User: The target is the thioredoxin-like negative regulator of GroEL from Roseateles, possibly just one domain: MKKSLNPVASWAVLALLALHLAPSAARAQTPVAAASAPVLKPVYNEQADARADLNQALSVANAQHKNVLVVFGANWCGDCRALDRKMSEGQLAAHVTKRLLVLKVDVGRFNRNTDLAAQMGVSLKKGIPAVAVLKSDGEVLRASNGGELADARNMGDEAVLKVLEGLHGKP

The starting binder is a nanobody: QVQLQESGGGLVQAGGSLRLSCAASGNTSSILLMGWYRQAPGKEREFVAAITRSGATRYADSVKGRFTISRDNAKNTVYLQMNSLKPEDTAVYYCASNFGYYWGQGTQVTVSS

Predicted starting complex, target first:
């Protein structure tokens, strides 16, 4: 789902128009066709100051004796939203929140915060979402550079966890 | 507030060495790590090296083996020893802390061939 709501709205338009034959107006509010694309709930804050957020996350992680998982991604990125759901819900969420404080950093169209990713040794070239694991003192423990999570929507929880625990990218 | 003050920049011939210093003052208890970035004319600022309070270091690939970052915690000062300098190392070098949350004003390094 890298694009707005799948063309489902488009096909639905044609079907709905044919099926209803009620020329009631509808079309503008239409369920459909002309229906505006659904508004996706933002997962990444496109207005955030990522460095300020990181500074705060490191401080909180220090107080909680956790590491920081920095996730570079974007709201248009389906795999990024899928990873967020996996880490926010269900069994993976429990594993993640026990040891990690999650910080999501918007990369826009690969034109925001890319310098921060590079500083952590994170490569965005093989896709997003991409991640780093930091100690609360700022030491980079792990950084993804091979697109390990770029297909996150098709990965199970165990596969995601294995990547998070075994990222290659020692400081 | 944290203030970062760089020193040690200048003109040096290719193959030479230079040592930069960055002294931190103000609320230094808020500093987790310190490091160096650089910006050549017309280019984006890029990461060079960083060091945590406990001494863990990280370097950009372009400087590994030539640059060494070190820290004197008692003086709240970090150093960048730059050896085997190349014209490509010419840039304004900025001290930064906490991944660039705080910045210094920069010091010019010019490497002539």
């Amino acid at each position: 789902m890298k694009k707005s709501l799948n063309p489902v709205a488009s096909w639905a338009v044609l079907a709905l128009l044919a099926l209803h034959l009620a020329p009631s107006a509808a079309r503008a509010q239409t369920p459909v066709a002309a229906a505006s694309a659904p508004v996706l709930k933002p997962v990444y804050n496109e207005q955030a100051d990522a460095r300020a957020d990181l500074n705060q996350a490191l401080s909180v992680a220090n107080a909680q004796h956790k590491n920081v998982l920095v996730v570079f991604g974007a709201n248009w990125c389906g795999d990024c939203r899928a990873l967020d759901r996996k880490m926010s819900e269900g069994q993976l969420a429990a594993h993640v929140t026990k040891r990690l404080l999650v910080l999501k950093v918007d990369v826009g169209r690969f034109n925001r915060n890319t310098d921060l990713a590079a500083q952590m040794g994170v490569s965005l070239k093989k896709g997003i979402p991409a991640v780093a694991v930091l100690k609360s003192d700022g030491e980079v423990l792990r950084a993804s550079n091979g697109g390990e999570l770029a297909d996150a929507r098709n990965m199970g929880d165990e596969a995601v966890l294995k990547v998070l625990e075994g990222l290659h990218g020692k400081p | 507030q944290v203030q970062l003050q760089e020193s040690g920049g200048g003109l040096v011939q290719a193959g030479g060495s230079l040592r930069l210093s960055c002294a931190a003052s103000g609320n230094t208890s808020s500093i987790l790590l310190m490091g160096w970035y650089r910006q050549a004319p017309g280019k984006e600022r890029e990461f060079v090296a960083a060091i945590t309070r406990s001494g863990a270091t990280r370097y950009a690939d372009s400087v590994k083996g030539r640059f060494t970052i070190s820290r004197d915690n008692a003086k709240n000062t970090v150093y960048l020893q730059m050896n085997s300098l190349k014209p490509e190392d010419t840039a304004v070098y900025y001290c930064a802390s906490n991944f660039g949350y705080y910045w210094g004003q920069g010091t010019q390094v010019t490497v002539s061939s």

With each chain numbered sequentially, how does the nanobody sit?

Expert: Every structure and binding effect here is computed, not measured. The binder's CDR3 loop sets Phe99 among target Leu54, Leu58, Leu116, Gln119 and Met120 on helices, Leu134 on a strand and Gly138 in a loop. Its backbone hydrogen-bonds to target Arg51, and neighbouring Asn98 to target Asn55.

In CDR1, Leu32 touches target Leu58. In CDR2, Thr52 and Ala56 lie against target Glu139. CDR2's Arg58 and framework Tyr37 both hydrogen-bond to target Gln119.

User: Is changing the binder's leucine 32 to tyrosine and serine 54 to arginine predicted to strengthen or weaken binding?

Expert: Predicted to strengthen it, making this mutant the incumbent, the design to beat. Tyr32 keeps leucine's contact with target Leu58, reaches Gly138 and hydrogen-bonds to Asn55, although binder Asn98 loses its own bond there. Arg54, like the serine, only grazes target Asp137. Tyrosine's longer, polar-tipped side chain is the likelier contributor, but the changes come together.

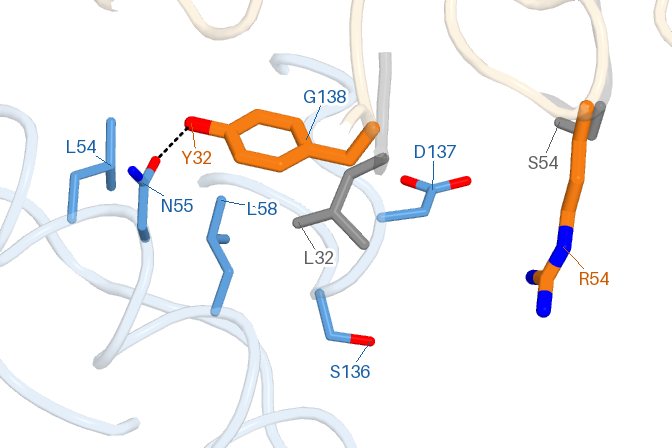
Leucine 32 to tyrosine and serine 54 to arginine near target Asn55, Leu58 and Asp137, with old side chains gray, new ones orange and target residues blue. Each close-up shows one of several predicted models, with close polar atoms joined by dashes; some don't hold up in repeat predictions, and the text doesn't count them.

User: What happens if we go with alanine 56 to serine and phenylalanine 99 to tyrosine?

Expert: Predicted binding is roughly unchanged, so the incumbent stays. Ser56 adds a hydrogen bond to target Glu139. Tyr99 adds one to the backbone of target Gly138 but loses contact with Leu134 and Val140. The polar gains may be offset by poorer packing.

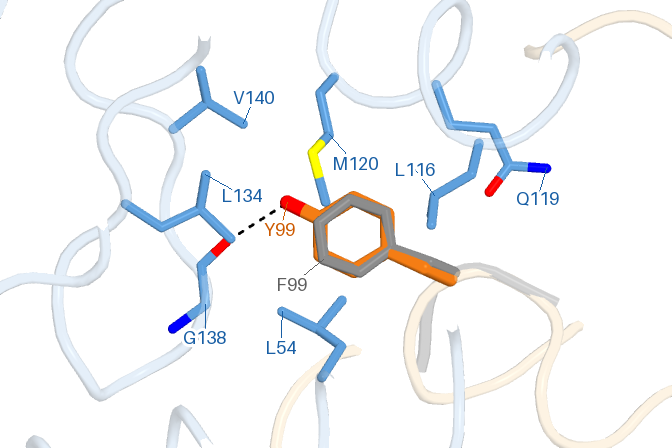
Phenylalanine 99 to tyrosine, with target Leu134, Gly138 and Val140.

User: After arginine 58 to asparagine, phenylalanine 99 to tyrosine and tyrosine 101 to glutamate, does it bind more or less avidly?

Expert: More avidly, by prediction, and this becomes the incumbent. Asn58 keeps arginine's bond to the backbone of target Gln119. Tyr99 bonds to target Gly138 while retaining Leu134, and gains a backbone bond to Asn55. Glu101 gives up tyrosine's contacts with target Arg51 and Ala52, while binder Tyr37 gains a bond to Arg51. Tyr99 also appears in the previous, neutral mutant, so its companions or the combination probably matter.

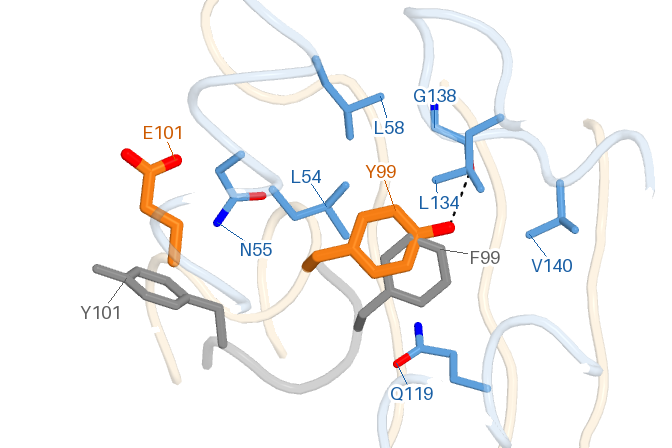
Phenylalanine 99 to tyrosine and tyrosine 101 to glutamate, with target Asn55, Leu134 and Gly138.

User: Do arginine 54 to histidine and tyrosine 99 to arginine make it bind better?

Expert: No, predicted binding is far worse, with no reliable bound structure. Histidine should ease the like-charge encounter between binder Arg54 and target Lys135. But Arg99 would put a positive charge among the target's leucines and near its Arg51, which plausibly costs much more.

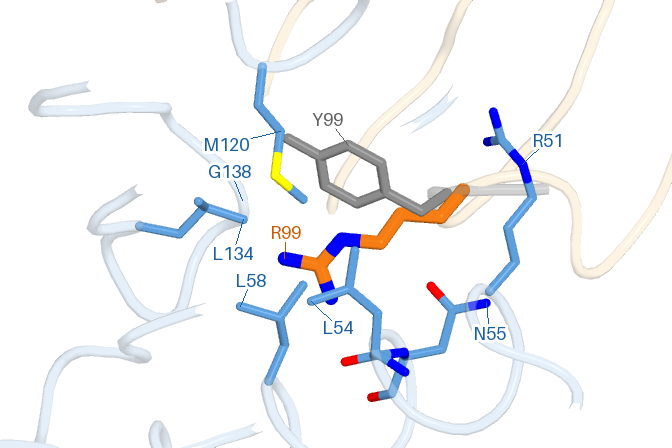
Tyrosine 99 to arginine, laid onto the incumbent's pose, with target Arg51, Leu54 and Leu58.

User: Would asparagine 58 to glutamate, tyrosine 99 to arginine and glutamate 101 to aspartate strengthen or weaken binding?

Expert: They are predicted to weaken it greatly, and the binder's placement is again uncertain. Glu58 lacks the hydrogen-bond donor asparagine can offer the backbone of target Gln119, while position 101 has little contact to lose. Arg99, shared with the previous mutant, is the main suspect.

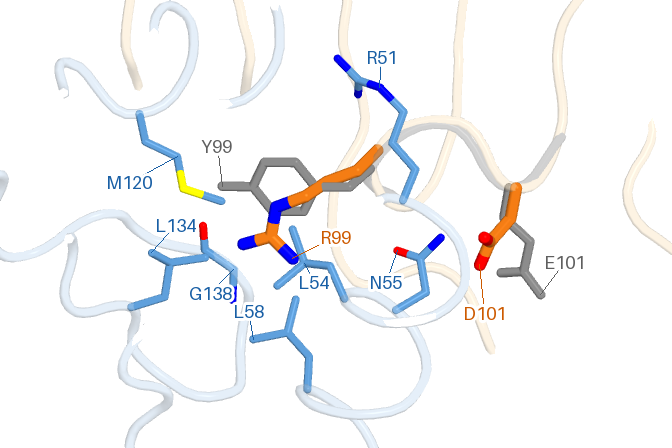
Tyrosine 99 to arginine and glutamate 101 to aspartate, laid onto the incumbent's pose, with target Arg51, Asn55 and Leu58.

User: What happens with asparagine 98 to threonine, tyrosine 99 to tryptophan and glycine 100 to lysine?

Expert: Predicted binding gets much weaker, and no dependable complex emerges. In the incumbent, Asn98 and Gly100 only brush the target helix bearing Arg51 and Asn55. Replacing both may distort CDR3, and lysine brings positive charge toward Arg51. The larger ring's role cannot be separated out here.

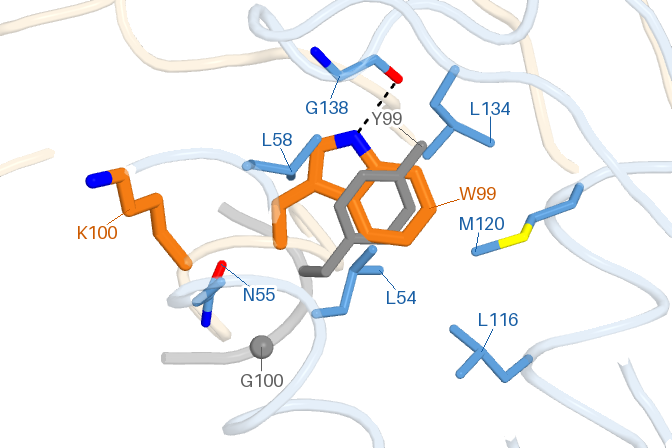
Tyrosine 99 to tryptophan and glycine 100 to lysine, with target Leu54, Asn55 and Leu58.

User: After tyrosine 32 to leucine and threonine 52 to phenylalanine, is binding more or less avid?

Expert: Much less avid, the prediction says. Leu32 still touches target Leu58 and Asp137 but loses Gly138 and the bond to Asn55. Phe52 lies against target Gly138 and Glu139, and binder Ala56 loses Glu139, perhaps because the ring crowds this loop. A new salt bridge from binder Arg45 to target Asp115 does not compensate.

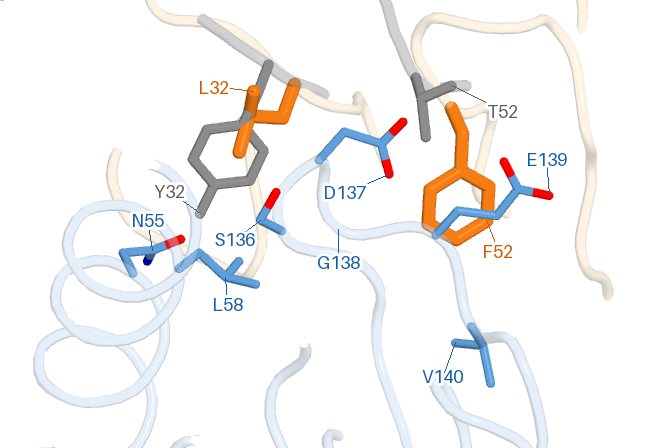
Tyrosine 32 to leucine and threonine 52 to phenylalanine, with target Asn55, Gly138 and Glu139.

User: Do asparagine 58 to tyrosine and tyrosine 99 to phenylalanine improve binding?

Expert: No, predicted binding stays about the same, and the incumbent remains. Tyr58 trades a backbone bond with target Gln119 for one with Val140. Phe99 loses the hydroxyl bond to target Gly138 but keeps the hydrophobic contacts and adds Leu116. The ring appears to matter more than its hydroxyl.

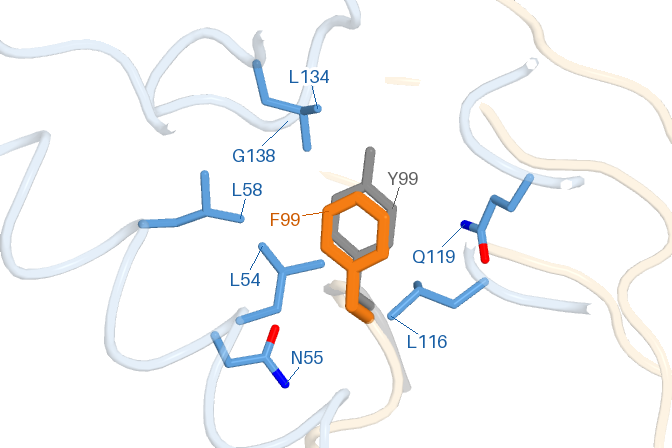
Tyrosine 99 to phenylalanine, with target Leu116, Leu134 and Gly138.

User: Are arginine 54 to histidine and tyrosine 99 to glutamate predicted to strengthen or weaken binding?

Expert: To weaken it sharply, with no trustworthy binding geometry. Burying a carboxylate against target Leu54, Leu58 and Leu134 is probably costly, so this pocket seems to suit neither charge. His54 has appeared only beside a charged residue 99, leaving its own effect unknown.

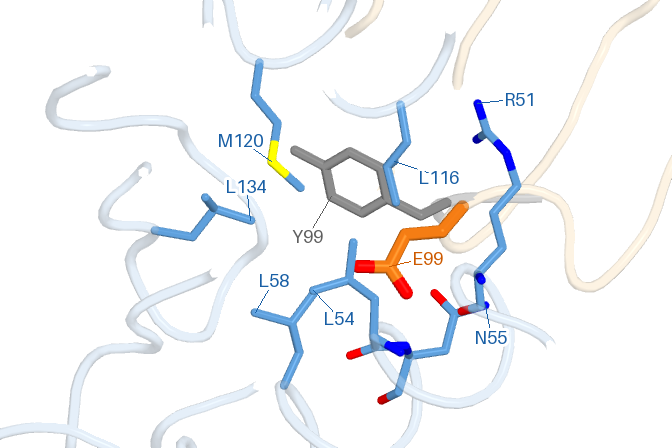
Tyrosine 99 to glutamate, laid onto the incumbent's pose, with target Leu54, Leu58 and Leu134.

User: What happens if we take tyrosine 32 to glutamine, tyrosine 99 to tryptophan and glycine 100 to alanine?

Expert: Very little in predicted binding, so the incumbent holds. Gln32 loses the bond to target Asn55 and keeps only Asp137. Trp99 retains the Gly138 bond and spreads onto target Leu116, Met120 and Val140, possibly making up the loss. Ala100, like glycine, hardly meets the target. Tryptophan can evidently fit, which shifts suspicion for the earlier tryptophan mutant toward Thr98 and Lys100.

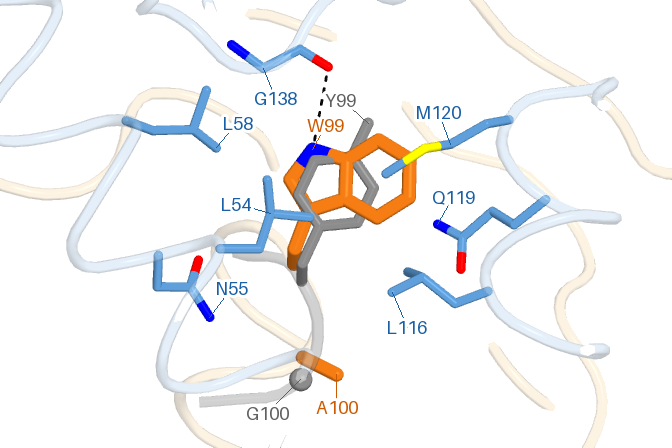
Tyrosine 99 to tryptophan and glycine 100 to alanine, with target Leu116, Met120 and Gly138.

User: After tyrosine 32 to phenylalanine, threonine 52 to methionine and tyrosine 99 to methionine, does it bind more or less avidly?

Expert: Far less avidly, as modelled, and the binder cannot be placed with confidence. Phe32 has no hydroxyl for target Asn55, Met52 adds bulk beside target Glu139, and Met99 replaces a rigid ring with a flexible chain. Any of these could contribute.

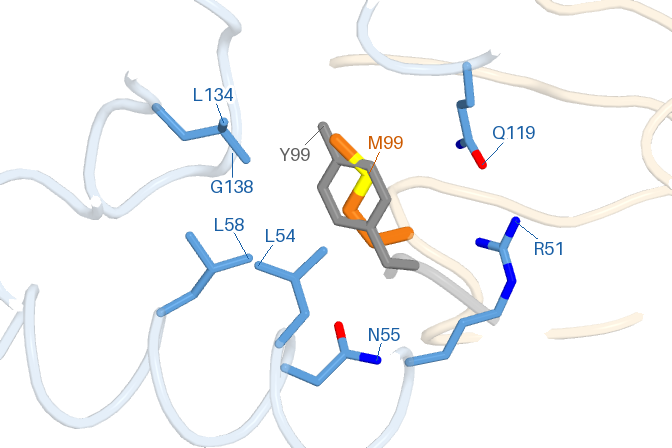
Tyrosine 99 to methionine, with target Leu54, Leu58 and Leu134.

User: Does it bind better with threonine 52 to histidine, tyrosine 99 to isoleucine and glutamate 101 to tyrosine?

Expert: No, it is predicted to bind much worse. His52 gains a bond to the backbone of target Asp137, and Tyr101 rests against Asn55. But Ile99 keeps only target Leu54 and the backbone bond to Arg51, losing Leu58, Gln119, Leu134 and Gly138. A short, branched side chain seems unable to fill the pocket, however hydrophobic it is.

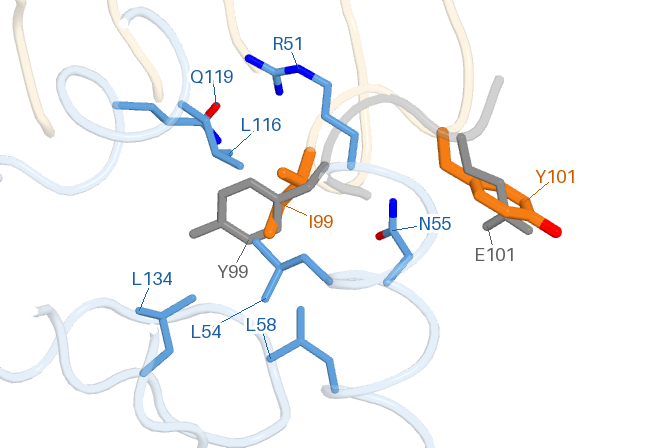
Tyrosine 99 to isoleucine and glutamate 101 to tyrosine, with target Leu54, Asn55 and Leu134.

User: Would alanine 56 to asparagine, asparagine 98 to glycine and tyrosine 99 to phenylalanine strengthen or weaken binding?

Expert: They are predicted to weaken it greatly, and the contacts hardly explain why. Asn56 still touches target Glu139, and Phe99 stays in the pocket, although it and binder Leu33 lose Gly138. Since Phe99 is tolerated elsewhere, Asn56 or Gly98 is more suspect; glycine may make CDR3 too flexible.

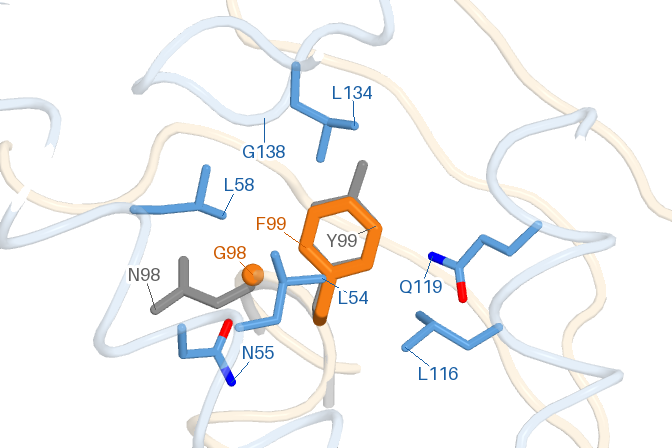
Tyrosine 99 to phenylalanine and asparagine 98 to glycine, with target Asn55, Leu116 and Leu134.

User: What happens with threonine 52 to serine and glycine 100 to serine?

Expert: Predicted binding falls steeply. Lacking threonine's methyl group, Ser52 nearly loses target Glu139. Ser100 gains a hydrogen bond to target Arg51, but binder Tyr99 loses its backbone bond to that residue, so the new bond may displace a more useful one.

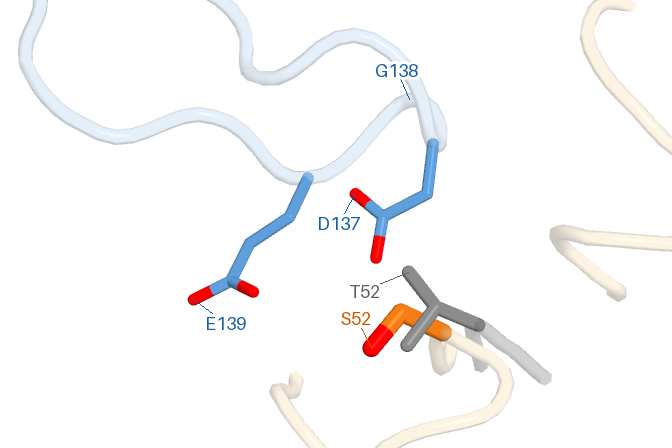
Threonine 52 to serine, with target Asp137, Gly138 and Glu139.

User: After tyrosine 32 to leucine and asparagine 98 to tyrosine, is binding more or less avid?

Expert: Much less avid by prediction, with no convincing docked arrangement. Leu32 cannot hydrogen-bond to target Asn55, and Tyr98 may crowd that same residue. The starting design docks with Leu32, so leucine alone seems an incomplete explanation.

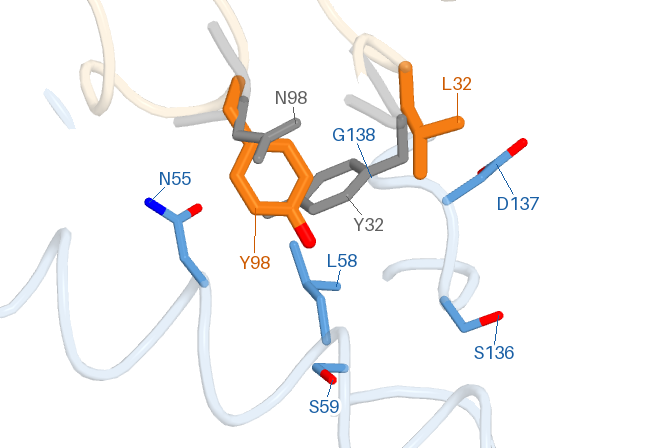
Tyrosine 32 to leucine and asparagine 98 to tyrosine, with target Asn55, Leu58 and Gly138.

User: Do threonine 52 to histidine and tyrosine 99 to glutamine help binding?

Expert: No, computed binding is far worse and the complex is poorly defined. Glutamine can form hydrogen bonds but offers no ring to target Leu54, Leu58 and Leu134. His52, larger than threonine beside target Glu139, may contribute too.

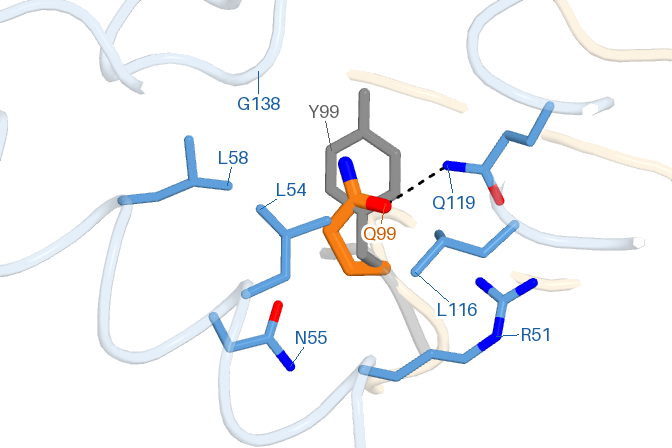
Tyrosine 99 to glutamine, with target Leu54, Leu58 and Gly138.

User: Are threonine 28 to isoleucine and leucine 33 to asparagine predicted to strengthen or weaken binding?

Expert: Predicted to strengthen it, and this mutant becomes the incumbent. Neither residue at CDR1 position 28 makes lasting target contact. Asn33 gives up leucine's contact with target Gly138 and only skims Gln119.

The gains lie in the binder's framework: Tyr37 meets target Asp115, Arg45 forms a salt bridge with it, and Glu44 reaches target Asn111. Meanwhile, binder Thr52 and Ala56 release target Glu139. The benefit may come indirectly from how the nanobody settles, and neither change can be credited alone.

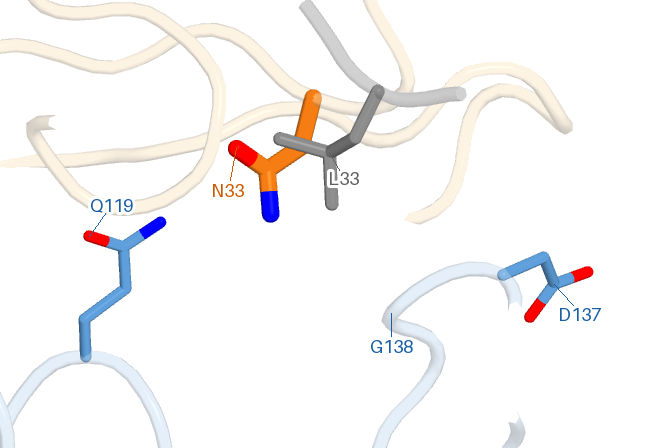
Leucine 33 to asparagine, with target Gln119, Asp137 and Gly138.

User: What happens if we go with tyrosine 99 to histidine and glutamate 101 to tyrosine?

Expert: Predicted binding gets much weaker, and the binder shifts position. His99 keeps the bond to target Gly138 but loses Leu116 and Met120, suggesting that its ring is too small or polar. Tyr101 adds contact with target Ala52, while binder Tyr37 loses target Arg51 and Asp115, and binder Glu44 loses target Asn111.

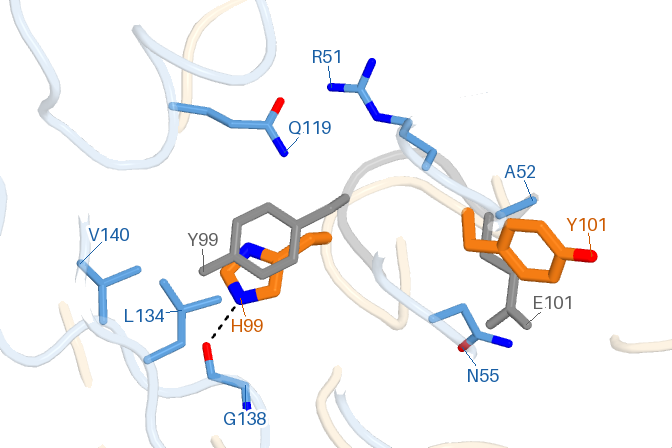
Tyrosine 99 to histidine and glutamate 101 to tyrosine, with target Ala52, Leu134 and Gly138.

User: Which design comes out best?

Expert: The incumbent, carrying Ile28, Tyr32, Asn33, Arg54, Asn58, Tyr99 and Glu101: QVQLQESGGGLVQAGGSLRLSCAASGNISSIYNMGWYRQAPGKEREFVAAITRRGATNYADSVKGRFTISRDNAKNTVYLQMNSLKPEDTAVYYCASNYGEYWGQGTQVTVSS

It is predicted to bind far better than the start, with a confidently modelled interface.

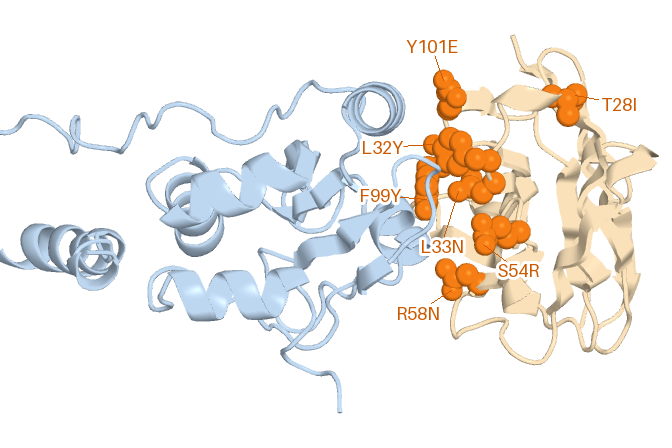
The final complex, with the target pale blue, the binder pale orange and side chains that differ from the start as orange spheres.

User: So what does this target want from a binder?

Expert: Above all, the predictions favor a large aromatic side chain at binder position 99, filling the pocket around target Leu54, Leu116, Met120 and Leu134. Tyrosine also bonds to target Gly138, and phenylalanine or tryptophan can serve. Every mutant with a charged, aliphatic or smaller polar residue there fares far worse, though each carries other changes.

Around that anchor, they favor binder Tyr32 spanning target Asn55, Leu58 and Gly138, with glutamine tolerated in one combination. Binder position 58 suits a side chain that can hydrogen-bond to the target backbone, such as asparagine or tyrosine. The framework also contributes, with Tyr37 bonding to target Arg51 and Gln119, Phe47 covering target Ala118 and Gln119, and Arg45 pairing with target Asp115.

With less certainty, because changes come in groups, they favor keeping the binder's Thr52, Asn98 and Glu101, and glycine or alanine at 100. Avoid bulk beside the aromatic anchor, and avoid trading its hydrophobic contacts for extra hydrogen bonds at the rim.